The starting design is a nanobody modelled against a mostly helical face of an EthD domain-containing protein from Candidatus Schekmanbacteria, which it holds with all three CDR loops and part of its framework. The structures and binding outcomes that follow are computed predictions, not measurements.

Target sequence: MLNIIVCYRLKPEVTNEEYEKYFKQEKYPLVMSFPSVNTFKLNRVMETLEGKGTADYVGVLEIESLASYQRDRETIEFQEFLSKWITFVEPSSINVSYVEEVRI

Starting nanobody: QVQLQESGGGLVQAGGSLRLSCAASGNIDSILGEGWYRQAPGKEREFVASILEGDLIFYADSVKGRFTISRDNAKNTVYLQMNSLKPEDTAVYYCAVPVRIGRSTRKPETYWGQGTQVTVSS

The two are predicted to dock like this:
């Protein structure tokens, strides 16, 4: 299973309620419209159990392939999405990883 | 309103370099980032590179390692340094600026420059 893991904090002036409204109304439908995206789940960090918290949200995107995801990223629609999304989040907090499940 | 002024295009031999500039003015607080796209004759416009808030940078696979996008915040200007140019890079290059209209849920609108010709001869 091939996934993109996206971790970030919201800007101080953005509430969880405002961001989750944007996610439900705009981000989720738009991200699911890209050909490479099979599933998209958003996780709100409720509490940091150990260490210093570095994220407010963890997004998990199941993709067909990194190559197909890169083609989606090169579209104007994807770039416009990014420019809107960045208005809600602290850019210095963004961490994006391409990951593969380690089974067993 | 946002006004864009592109410069830096021209004719160059294969293997050469050019530096494109896109200066933005007007309602600068509404600018969400800046990108470059290109269109060769008979082809669709394609993404080249972008730089968003927080210096988040993206490149098309076809230019990665050869092109570098950067920003001078004091001048509100974004540069595209194009090295190791190939005839396949010949195109009209367009600066694109997504602009926010308030904090509404509306999609950003993108302002486009008029384009600057880059021609790479063999």
């Amino acid at each position: 299973m091939l996934n993109i893991i996206v971790c970030y904090r919201l800007k101080p002036e953005v509430t969880n309620e405002e961001y989750e409204k944007y996610f439900k109304q705009e981000k989720y439908p738009l991200v699911m419209s890209f050909p490479s995206v099979n599933t998209f789940k958003l996780n709100r960090v409720m509490e940091t159990l150990e260490g210093k918290g570095t994220a407010d949200y963890v997004g998990v995107l199941e993709i067909e392939s990194l190559a197909s995801y890169q083609r989606d990223r090169e579209t104007i629609e994807f770039q416009e999405f990014l420019s809107k999304w960045i208005t809600f989040v602290e850019p210095s907090s963004i961490n994006v990883s391409y990951v593969e499940e380690v089974r067993i | 309103q946002v006004q864009l002024q592109e410069s830096g295009g021209g004719l160059v031999q294969a293997g050469g370099s050019l530096r494109l500039s896109c200066a933005a003015s007007g309602n600068i607080d509404s600018i969400l980032g800046e990108g470059w796209y290109r269109q060769a004759p008979g082809k669709e416009r394609e993404f080249v590179a972008s730089i968003l808030e927080g210096d988040l940078i993206f490149y098309a696979d076809s230019v990665k390692g050869r092109f570098t996008i950067s920003r001078d915040n004091a001048k509100n200007t974004v540069y595209l340094q194009m090295n190791s140019l190939k005839p396949e890079d010949t195109a009209v290059y367009y600066c694109a600026v997504p602009v926010r209209i308030g904090r509404s849920t509306r999609k950003p609108e993108t302002y486009w420059g008029q384009g600057t010709q880059v021609t790479v001869s063999s």

Numbering is sequential along each chain. Mutations are always in the binder, and the residues they contact are the target's. Framework Tyr37 and Trp112 rest on target Ile76, and Phe47 on target Glu74 and Gln79. CDR2 covers target Leu82, while CDR1 and CDR3 meet target Ser83, Lys84 and Thr87. Each trial is compared with the parent sequence, the best design up to that point.

The first trial is L32S/G54Y/Y59T. Leu32 packs on Ser83 and Thr87, Gly54 grazes Pro91, and Tyr59 makes a backbone hydrogen bond to Gln70. Interaction is predicted to be disfavoured. Tyr54 packs on Pro91, but Ser32 and Thr59 hold no steady contact, so two footholds seem to be traded for one.

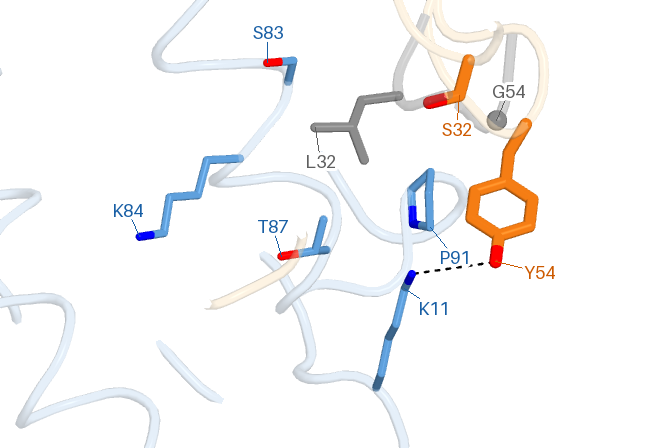
L32S and G54Y near target Ser83, Thr87 and Pro91, with old side chains gray, new ones orange and target residues blue. Throughout, dashed lines are the polar contacts of just the one model drawn; the text counts only contacts that most of the models share.

L32N/E53V/R103V replaces Leu32, the free Arg103, and Glu53, which forms a salt bridge with Lys11 and packs on Pro91. The variant gives a predicted affinity loss. The pose shifts, and both Asn32 and Val53 settle on Ile86. Giving up leucine's packing on Ser83 and Thr87 is a plausible cost.

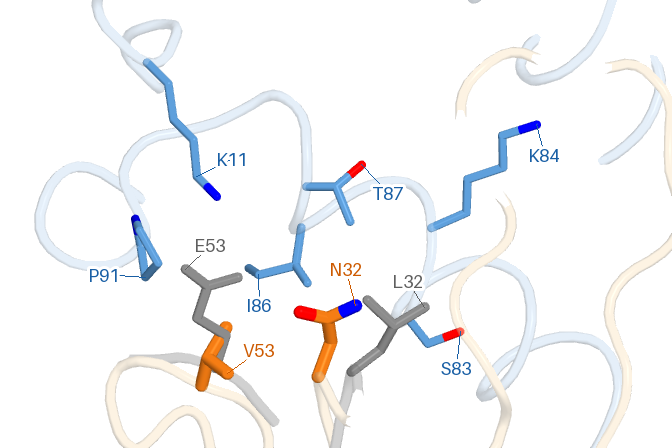
L32N and E53V near target Lys11, Ile86 and Thr87.

In S50Y/P108K, Ser50 starts out hydrogen-bonded to Gln79 and Pro108 packed on Lys84. The model flags a large affinity loss. No reliable pose emerges. Tyrosine may be too bulky for the serine's place, and lysine would bring a positive charge beside Lys84.

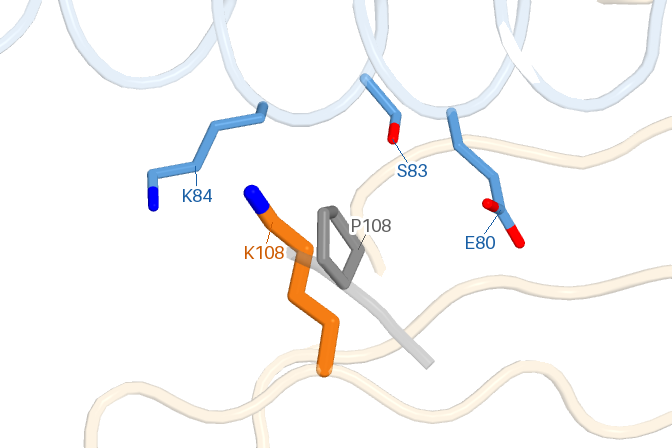
P108K laid onto the parent's pose, near target Glu80, Ser83 and Lys84.

E53V/R100V/R103T changes Glu53 and Arg103 along with Arg100, which packs on Thr87. Predicted interaction is essentially unaffected. Val53 lies on Ile86, and the other two find no steady partner. The Lys11 salt bridge appears dispensable, perhaps because nonpolar packing compensates.

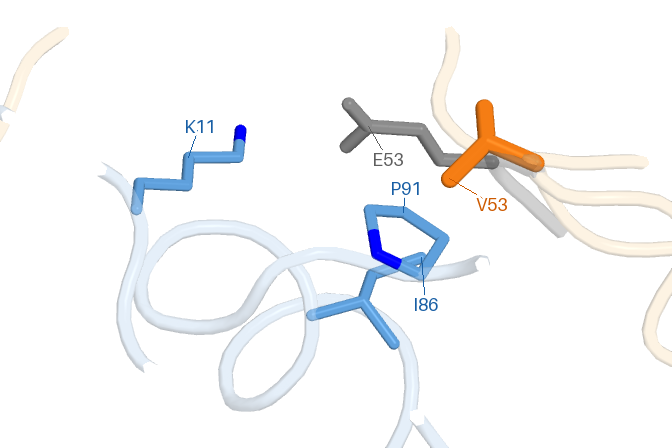
E53V near target Lys11, Ile86 and Pro91.

E53Y/T105S again removes the glutamate that pairs with Lys11, together with Thr105, which has no steady contact. Predicted affinity falls. Ser105 makes a backbone hydrogen bond to Lys84, but Tyr53 only brushes Lys11, Ile86 and Pro91. The ring seems to give up the salt bridge without packing well in return.

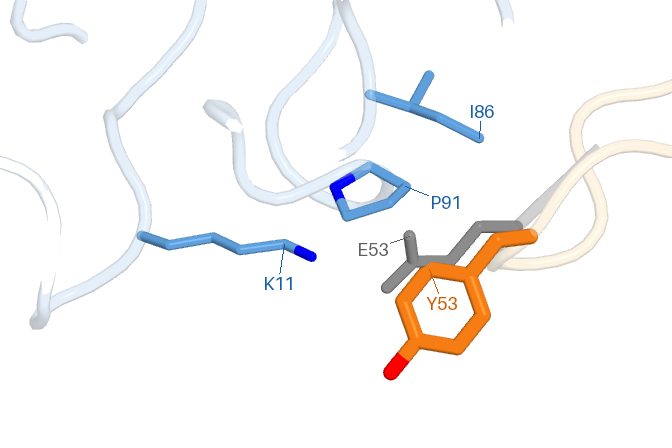
E53Y near target Lys11, Ile86 and Pro91.

E53I/P98I alters the same glutamate and Pro98, which touches only Ser83. The prediction flags an affinity gain, and this becomes the parent sequence. Ile53 packs on Ile86, while Ile98 spreads across Ile76, Gln79, Glu80 and Ser83. Both probably suit this helix, whose polar side chains also offer carbon stems to pack against.

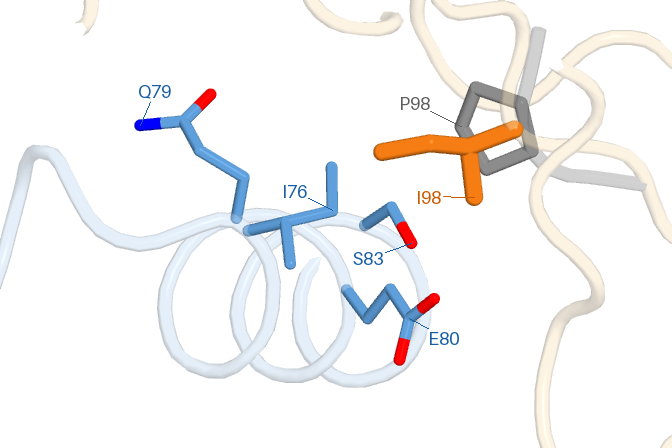
P98I near target Ile76, Gln79, Glu80 and Ser83.

L56I/F58M concerns Leu56, now on Ile86, and Phe58, on Arg73 and Leu82. Interaction is predicted to be favoured, and both mutations are carried forward. Ile56 keeps Ile86, and Met58 keeps only Arg73. Flexible methionine may fit more easily than a ring, but the contacts do not explain the gain.

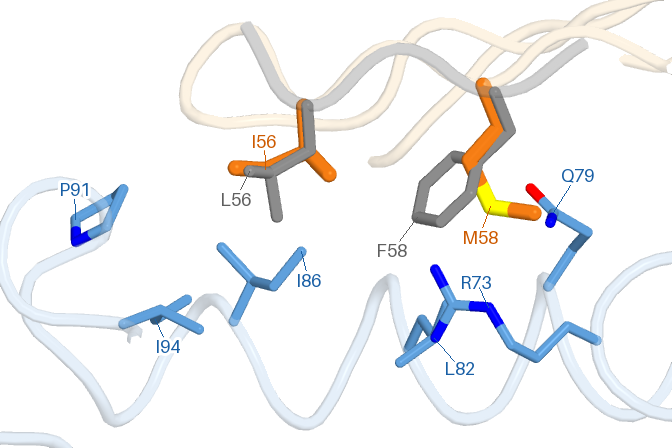
F58M and L56I near target Arg73, Leu82 and Ile86.

S50K/L52R/T110L replaces Ser50 at Gln79, Leu52 on Leu82 and Ile86, and Thr110, which packs on Ile76 and hydrogen-bonds to Glu80. The result is a large predicted affinity loss. The binder docks differently, with Lys50 and Arg52 bonding to the backbone around Pro35, and Leu110 on Tyr28, Pro29 and Met32. Two long cations probably cannot be housed in the original interface.

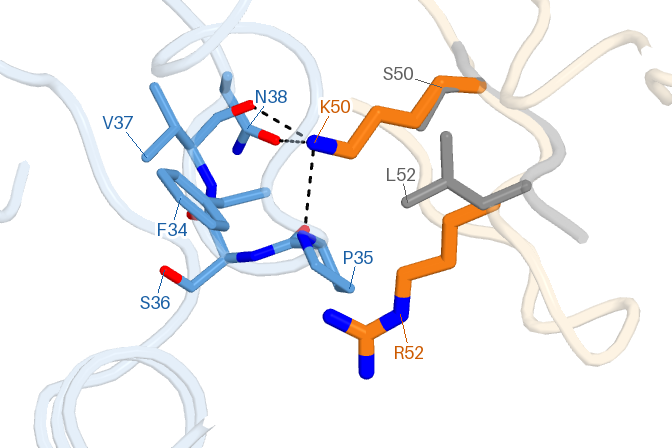
L52R and S50K near target Pro35, Val37 and Asn38, with the parent binder laid onto the variant's pose.

In G33N/S104A, Gly33 has no steady contact to begin with and Ser104 just reaches Lys84. The model flags little change in affinity, so the parent stays. Asn33 hydrogen-bonds to Gln79 and Ser83, while Ala104 is free. The loss of binder Tyr37's bonds to the target backbone may offset the new ones.

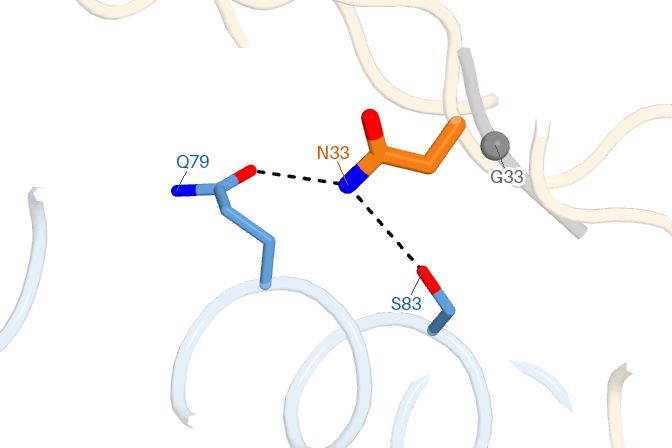
G33N near target Gln79 and Ser83.

S50D/I98E changes Ser50, the partner of Gln79, and Ile98, which spans Ile76 to Ser83. Interaction is predicted to be strongly disfavoured. The complex has no dependable pose. Burying carboxylates is costly, and Glu98 would also sit near the target's Glu80.

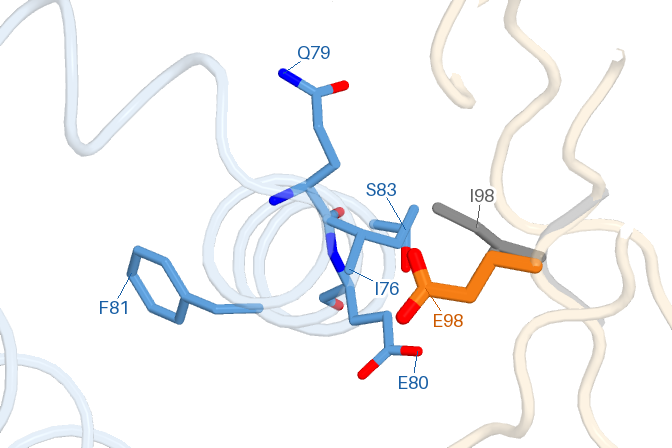
I98E laid onto the parent's pose, near target Ile76, Gln79, Glu80 and Ser83.

G54S/I98F/R106L changes Ile98 again, plus Gly54 and Arg106, which lightly touch Pro91 and Lys84 respectively. Predicted affinity drops sharply. Ser54 packs on Pro91 and Leu106 makes a backbone bond to Lys84, while Phe98 keeps the isoleucine's partners except Ile76. The ring may fit poorly, though the contacts hardly account for so large a drop.

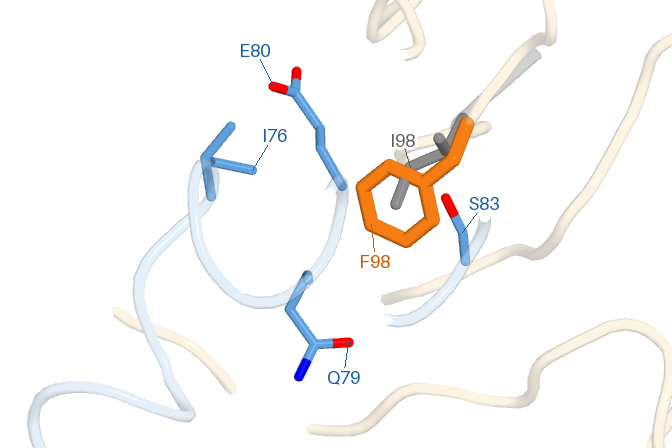
I98F near target Ile76, Gln79, Glu80 and Ser83.

I53F/T105N replaces Ile53 on Ile86 and Thr105, whose backbone now bonds to Lys84. The model flags an affinity loss. Phe53 reaches both Ile86 and Pro91, but Asn105 loses the bond and binder Ile98 leaves Ile76. As with tyrosine, a ring at 53 may be a poor shape for the site.

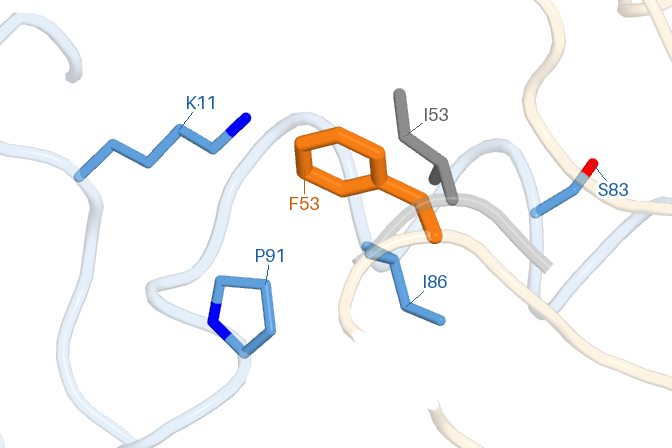
I53F near target Ile86 and Pro91.

I53V/P108V alters Ile53 on Ile86 and Pro108 on Lys84. Predicted interaction is about the same, and neither mutation is kept. Val53 retains Ile86 and Val108 adds Glu80, while binder Thr105 and Ile98 each lose a contact. Small branched side chains appear tolerated at both positions.

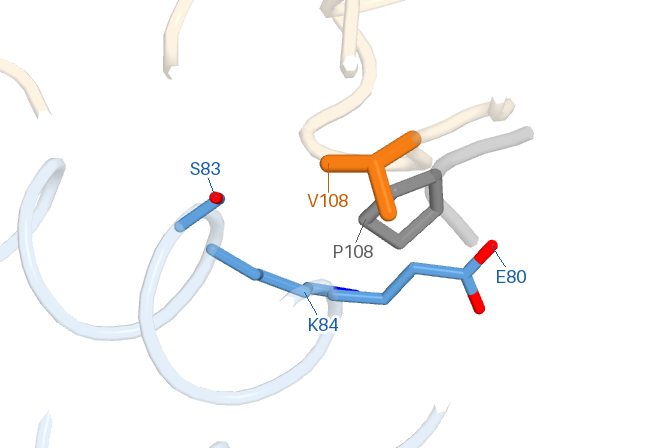
P108V near target Glu80, Ser83 and Lys84.

L52N/M58D/S104D removes Leu52 from Leu82 and Ile86, Met58 from Arg73, and Ser104 from the edge of Lys84. A large affinity loss is predicted. No convincing pose remains, probably because polar groups replace the nonpolar cover that CDR2 gives the target.

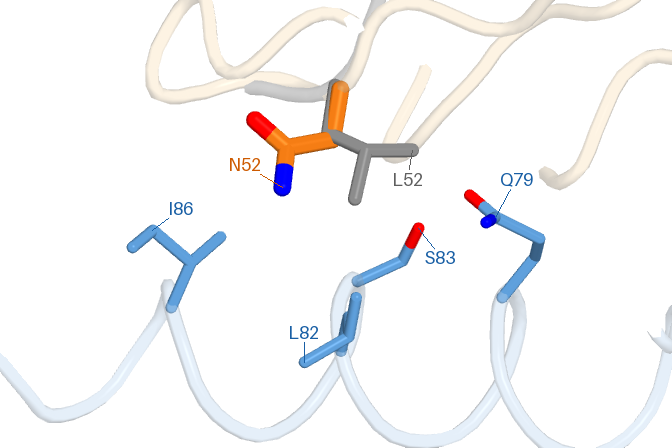
L52N near target Gln79, Leu82, Ser83 and Ile86.

L32R/R106M changes Leu32, here packed on Ser83, and Arg106, in light contact with Lys84. The prediction flags a steep affinity loss. Arg32 only skims Ser83, Ile86 and Thr87, Met106 has no steady partner, and binder Arg100 moves close to Lys84. Poorer packing and charge repulsion may both contribute.

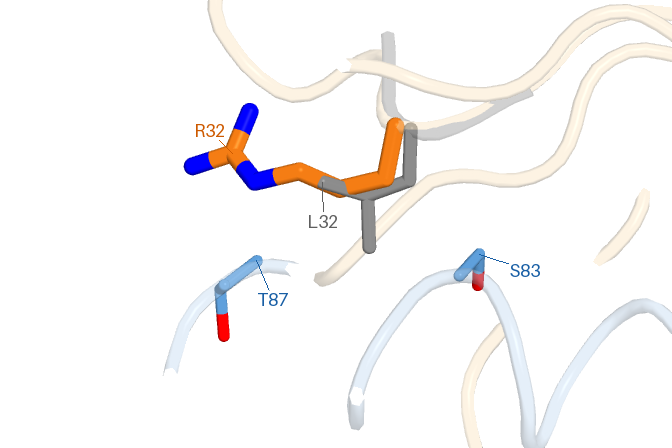
L32R near target Ser83 and Thr87.

G33N/T105S/P108I alters the free Gly33 and two partners of Lys84, Thr105 and Pro108. Interaction is predicted to be favoured, making this the parent sequence. Asn33 bonds to Gln79 and Ser83, Ser105 lets go of the target, and Ile108 packs on Glu80 and Lys84. Isoleucine may cover their stems more fully than proline or valine, although no trial isolates its contribution.

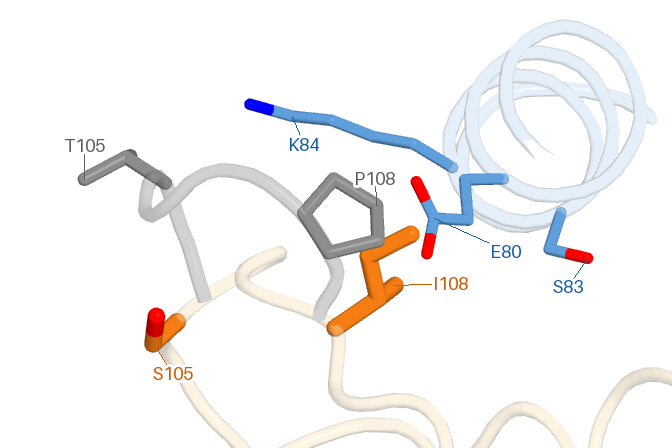
P108I and T105S near target Glu80, Ser83 and Lys84.

L52Y/G54R replaces Leu52 on Leu82 and Gly54 at the edge of Pro91. The variant gives a predicted affinity loss. Tyr52 stays on Leu82, Arg54 finds no steady partner, and binder Asn33 loses its bond to Ser83. The added bulk may unsettle neighbouring contacts.

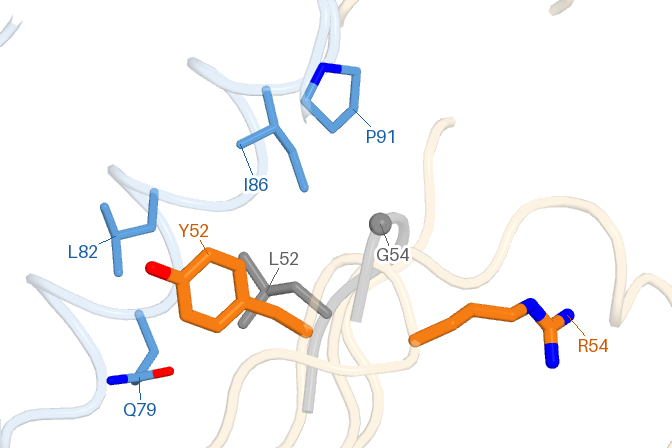
L52Y and G54R near target Gln79, Leu82, Ile86 and Pro91.

The best design overall carries G33N/E53I/L56I/F58M/P98I/T105S/P108I. It is predicted to bind far better than the start, with a confidently modelled interface.

Final sequence: QVQLQESGGGLVQAGGSLRLSCAASGNIDSILNEGWYRQAPGKEREFVASILIGDIIMYADSVKGRFTISRDNAKNTVYLQMNSLKPEDTAVYYCAVIVRIGRSSRKIETYWGQGTQVTVSS

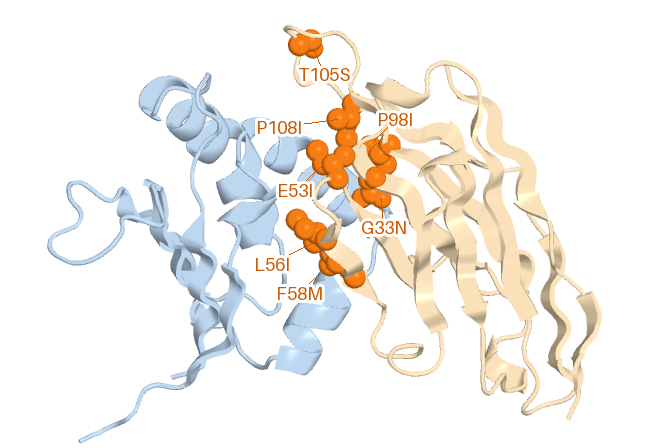
The final complex, with the target pale blue, the binder pale orange and side chains that differ from the start as orange spheres.

The predictions favour a binder that covers the target's helical stretch from Ile76 to Thr87 with medium-sized aliphatic side chains. In the final model, binder Leu32 lies on Ser83 and Thr87, Leu52 on Leu82, Ile53 on Ile86, and Met58 on Phe78 and Leu82. Ile98 and Ile108 cover the run from Gln79 to Lys84, and binder Tyr37, Phe47 and Trp112 hold the end around Glu74 and Ile76. Small neutral polar residues supply hydrogen bonds: Asn33 and Ser50 to Gln79, and Thr110 to Glu80. Binder Arg106 adds a salt bridge to Glu18.

Mutations were always made in groups, so individual preferences remain inferences. The predictions argue against new charges at binder positions 32, 50, 52, 58, 98 and 108, and against aromatic rings at 50, 52, 53 and 98. They also favour keeping Leu32, Ser50, Leu52, Gly54 and Arg106, since every variant that replaces one of them is predicted to bind less well.